Student: The target is a bacterial protein-tyrosine-phosphatase: MIKILFICHGNICRSPMAEFIMKDLVKKAGLEKEFLIESAAASREELGNPVYPPARRKLAEHGISCTGKTARQLQNHDYEKFDLLIGMDRRNLRDMQTICGGDFADKMHLLLDYTDCPGDVADPWYTGDFETTWRDVEAGCRGLLERINRREA

The starting design is an 89-residue minibinder: MSVDERRTDAKARIAAAQIRLGAFVGEADPNIPRERRMVRELGEKLAQIVRDFQAAGPEGIQSVERDIDTFEYELAHAEKRVAMRKAAQ

Where do they meet?

Tutor: The binder's third helix lies across target P50, Y52, P53, P54 and W125, a patch rich in rings. The target's basic R56 and R57 lie toward one end, and its acidic loop residues E45 and E46 toward the other. Every structure and change in binding here is computed, not measured. Each variant is compared with the parent, meaning the best design so far.

Student: I only have budget for variants that improve binding. Does T70S with E74I qualify?

Tutor: It doesn't; predicted binding drops sharply. In the parent, T70 rests against target Y52 and P54 and hydrogen-bonds to R57, while binder E74 hydrogen-bonds to Y52. Serine lacks threonine's methyl, and isoleucine cannot make that bond. Either could matter, but the variant has no reliable pose to inspect.

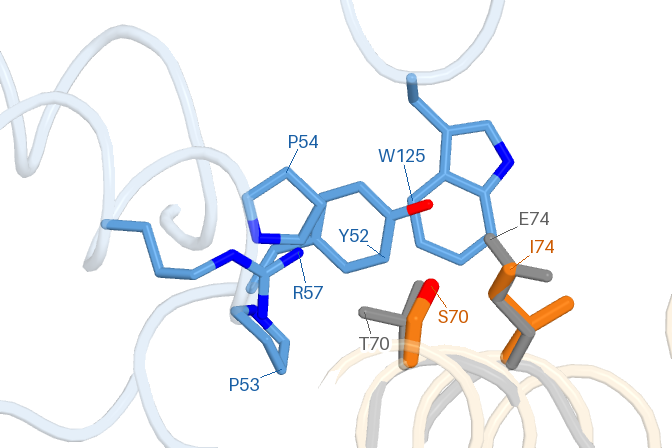
T70S and E74I overlaid on the parent's pose, with old side chains gray, new ones orange, and target residues including Y52, P54 and R57 blue. The close-ups each come from a single predicted structure, whose polar contacts are dashed; the discussion ignores those that don't recur across predictions.

Student: Does K45Y retain less affinity than the parent?

Tutor: Yes, it is predicted to retain less. Binder K45, on the second helix, only grazes target Y52, and the variant's placement is uncertain, so the contacts don't explain the loss.

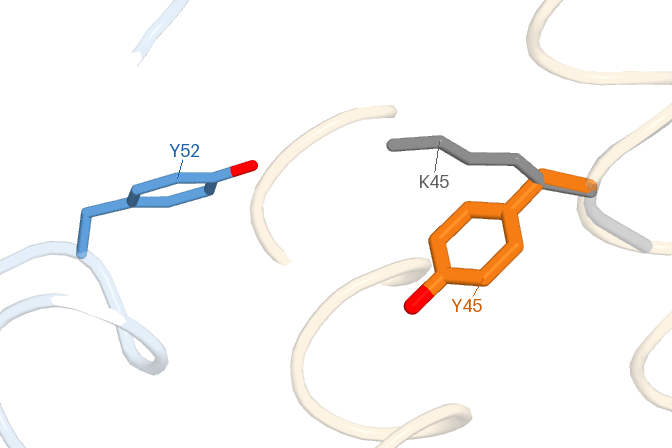
K45Y on the parent's pose, beside target Y52.

Student: How does Y73W with E74Q compare?

Tutor: It falls far short in predicted affinity. Binder Y73 nestles among target I12, P50, Y52, P53 and W125 and hydrogen-bonds to the P50 backbone. Tryptophan may fit poorly there, but no dependable pose emerges, and E74Q could also be responsible.

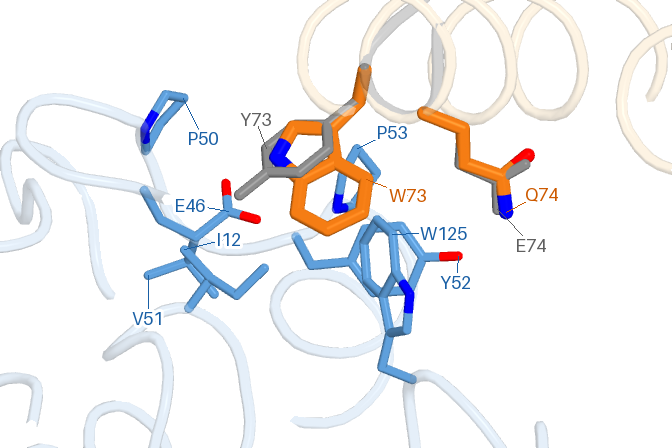
Y73W and E74Q on the parent's pose, near target P50, Y52 and W125.

Student: Does H77F qualify as an improvement?

Tutor: No, modelled binding goes down steeply. Binder H77 touches target W125 and hydrogen-bonds to E46. Phenylalanine keeps a ring but offers that carboxylate no partner, a plausible cause, though the new geometry is unresolved.

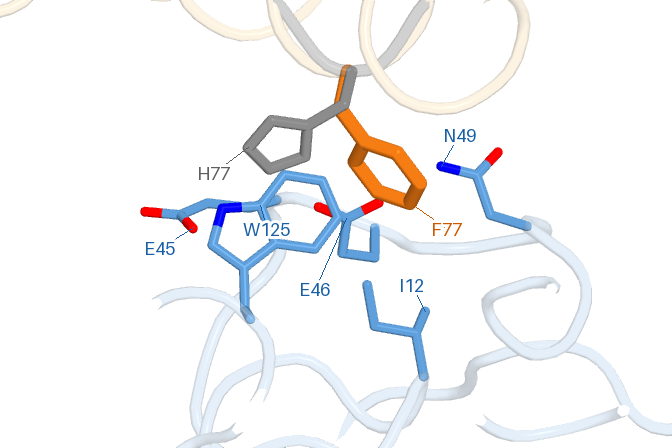
H77F on the parent's pose, near target E46 and W125.

Student: Does Y73Q with H77S lose affinity?

Tutor: Yes, a great deal in the prediction, with no trustworthy pose. Both rings that lean on target W125 give way to smaller polar groups, probably sacrificing packing, though their effects can't be separated.

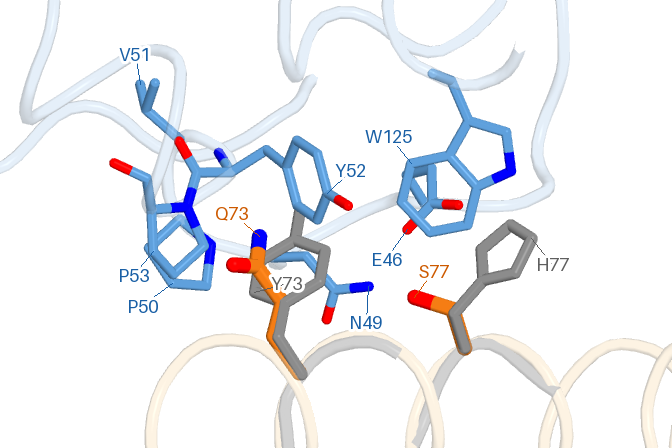
Y73Q and H77S on the parent's pose, near target E46, Y52 and W125.

Student: Where does T70Y with H77Y stand?

Tutor: Below the parent in computed affinity. Tyrosine might crowd target Y52 and P54 from position 70, or miss histidine's bond to E46 from 77. The pose is too uncertain to decide.

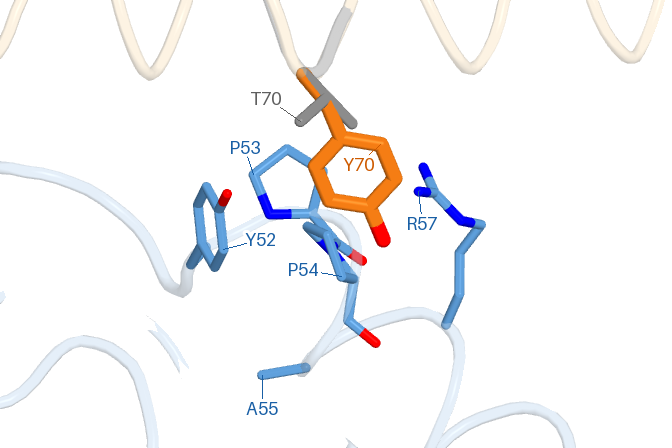
T70Y on the parent's pose, near target Y52, P54 and R57.

Student: Is R66M with K80M worth my budget?

Tutor: No, expected binding goes down. Methionine removes binder R66's positive charge beside target R57, but cannot reproduce K80's hydrogen bond to the target's L47 backbone. That cost may outweigh any relief, although the new contacts are unknown.

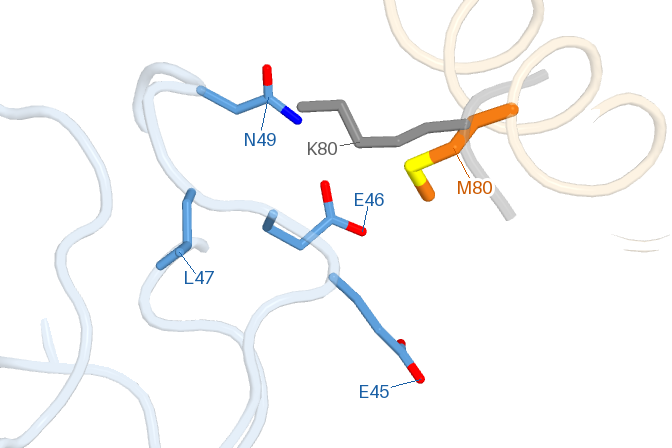
K80M with target E46, L47 and N49.

Student: Does E74D retain less affinity?

Tutor: Yes, it is modelled as weaker, without a settled pose. Aspartate keeps the charge but is one carbon shorter, so it may struggle to reach target Y52.

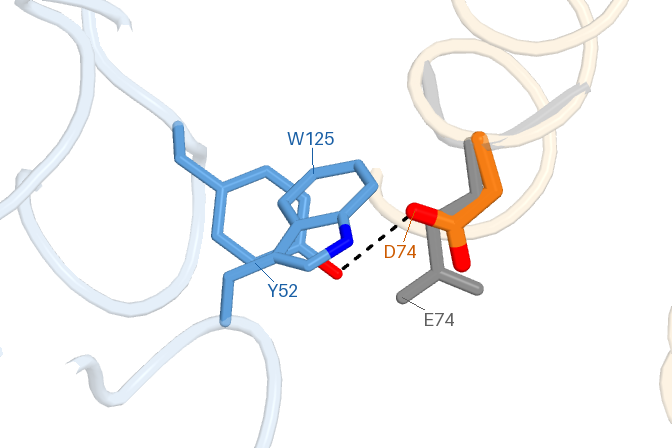
E74D with target Y52 and W125.

Student: How does E74Q compare on its own?

Tutor: It falls far below the parent in predicted binding and cannot be placed reliably. Glutamine keeps the length and can still hydrogen-bond, which suggests target Y52 prefers a charged acceptor. This substitution alone could account for the earlier loss with Y73W.

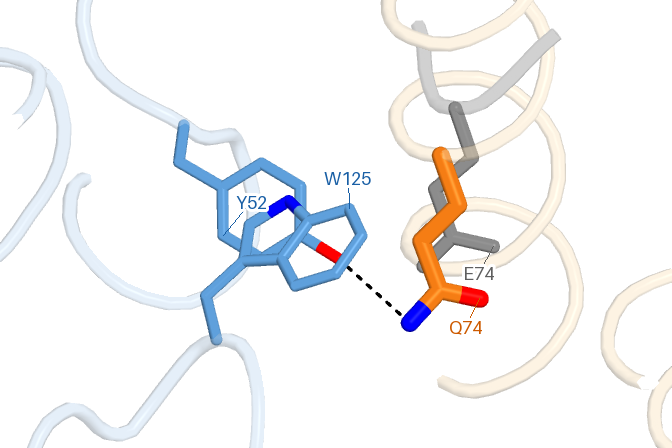
E74Q with target Y52 and W125.

Student: Does E74V make the cut?

Tutor: It doesn't; computed binding plunges, and the pose is unclear. Valine has neither the reach nor the carboxylate to bond with target Y52. Aspartate's milder loss fits the idea that charge matters here.

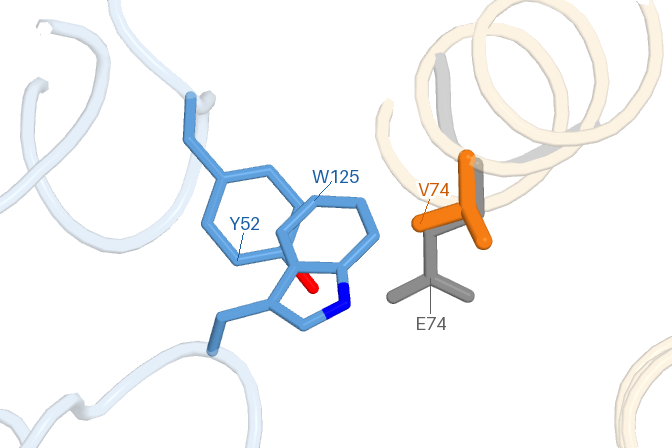
E74V on the parent's pose, near target Y52 and W125.

Student: Does Y73F with R81Y give up affinity?

Tutor: Yes, it is predicted to hold less. Phenylalanine lacks the hydroxyl for bonding to the target's P50 backbone, and tyrosine cannot replace binder R81's salt bridge to E45. With two substitutions and no firm pose, neither can be singled out.

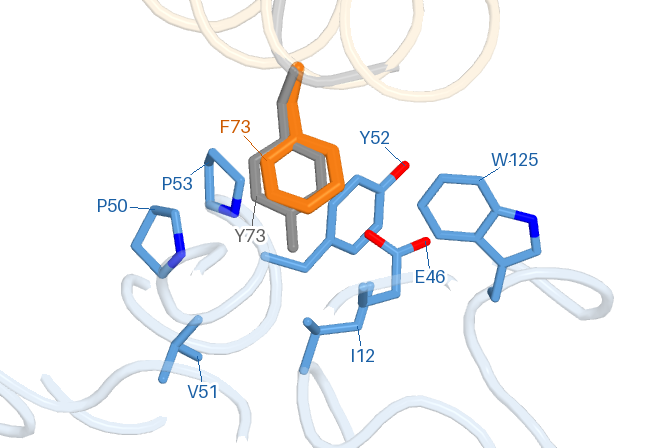
Y73F with target P50, Y52, P53 and W125.

Student: How does D69E with R81L compare?

Tutor: It far outperforms the starting design in predicted affinity and becomes the parent. Binder D69 only brushes target P53 and R56, whereas the longer E69 lies against P53 and forms salt bridges with R56 and R57. L81 trades a salt bridge for packing against target E45, which gains a bridge from binder R34. Glutamate's reach is an appealing explanation, but it isn't tested alone.

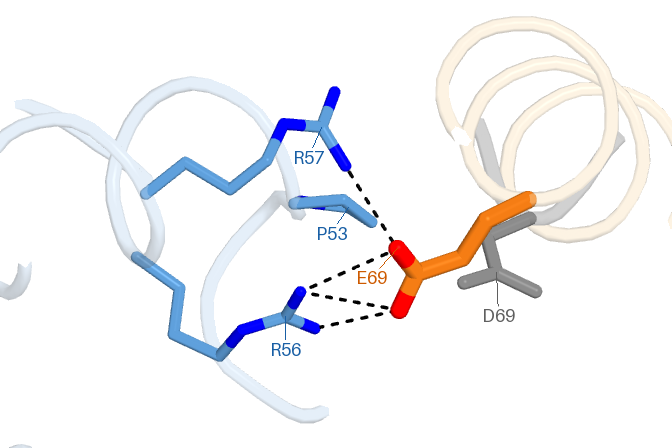
D69E with target P53, R56 and R57.

Student: Does H77R qualify for my budget?

Tutor: It qualifies; modelled binding goes up, and it carries forward. Histidine's hydrogen bond to target E46 gives way to salt bridges with E45 and E46. Arginine also keeps the packing against W125, although binder Y73 loses its own. A long, positive side chain seems to suit acids beside an aromatic ring.

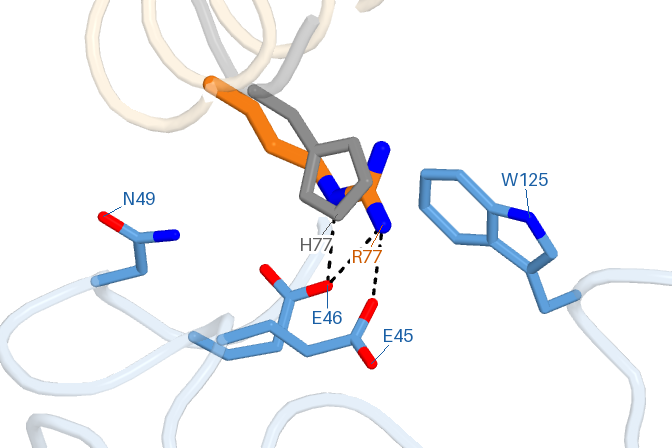
H77R with target E45, E46 and W125.

Student: Does R66E with L81K retain less affinity than this parent?

Tutor: No, it is predicted to hold more, and it becomes the parent. Binder E66 replaces a like-charge pairing with a salt bridge and a backbone hydrogen bond to target R57. K81 only skims target E45 and E46, and binder R77 loses its bridge to E45. The charge reversal plausibly drives the gain, but the substitutions come together.

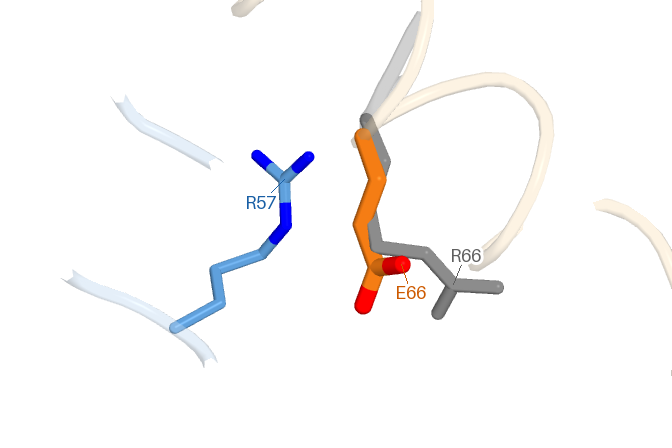
R66E with target R57.

Student: How does R77V measure up?

Tutor: It falls short in computed affinity. Valine hardly reaches target E46 and N49, giving up arginine's salt bridge to E46 and its packing against W125. It appears too short and nonpolar for this spot.

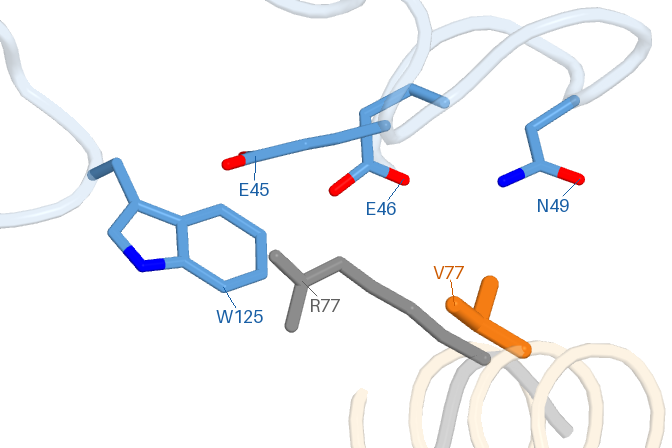
R77V with target E46, N49 and W125.

Student: Would E69D with R77S earn a place?

Tutor: No, predicted binding goes down. Binder D69 loses the bridges to target R56 and R57, while S77 hydrogen-bonds to E46 but leaves W125. The backbone hydrogen bonds involving binder E66 and K80 also disappear. New contacts, from binder Y73 to I12 and K81 to E45 and E46, apparently don't make up for shortening both side chains.

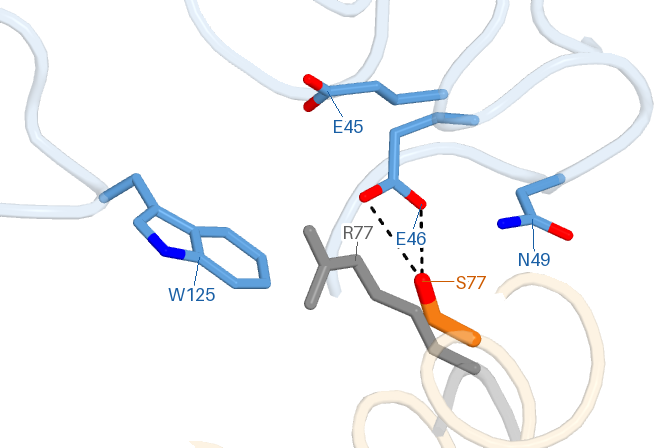
R77S with target E45, E46 and W125.

Student: Does T70W retain less affinity?

Tutor: Yes, far less by prediction. Threonine fits against target Y52 and P54 while bonding to R57. Tryptophan is probably too bulky there, though no credible pose confirms a clash.

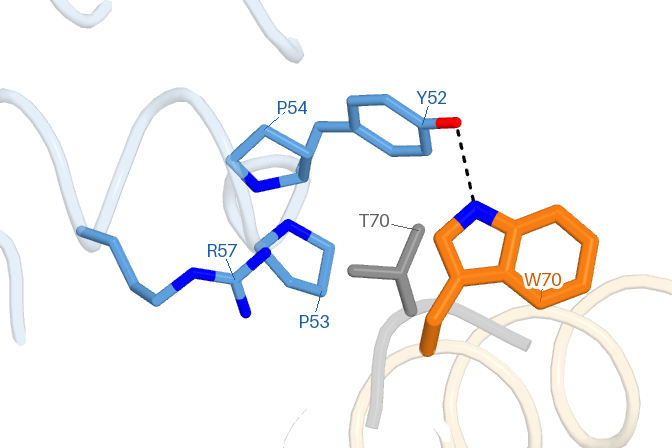
T70W on the parent's pose, near target Y52, P54 and R57.

Student: Which design is best overall?

Tutor: The one carrying R66E, D69E, H77R and R81K relative to the start. Its modelled interface is confident, and its predicted binding is far better than the starting design's: MSVDERRTDAKARIAAAQIRLGAFVGEADPNIPRERRMVRELGEKLAQIVRDFQAAGPEGIQSVEEDIETFEYELARAEKKVAMRKAAQ

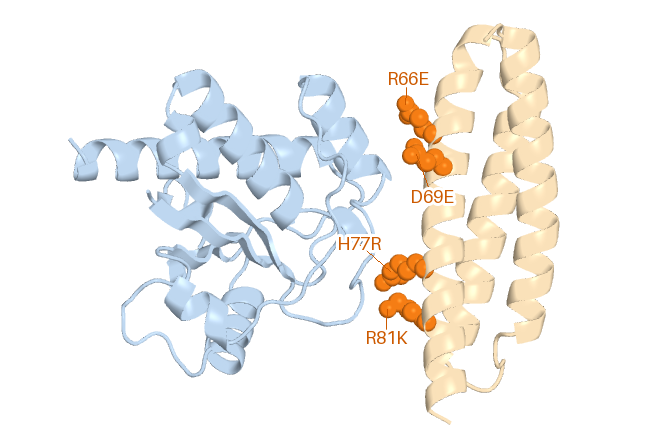
The final complex, with the target pale blue, the binder pale orange, and side chains that differ from the start as orange spheres.

Student: So what does this target want from a binder?

Tutor: The predictions favor a helix with complementary charges on either side of a snug center. Toward target R56 and R57, they favor glutamates at binder positions 66 and 69. Toward the acidic loop, they favor arginine at 77, pairing with E46 and lying against W125, and keeping K80, which bonds to the L47 backbone and N49. Position 81 seems more tolerant.

In the center, they favor small, polar T70, Y73 with its ring among the target's prolines and its bond to P50, and full-length, charged E74 against target Y52. The evidence for 66, 69, 73, 80 and 81 comes only from paired substitutions, so it is less certain. The predictions argue against bulk at 70, a shortened or neutral side chain at 74, and short or nonpolar residues at 77.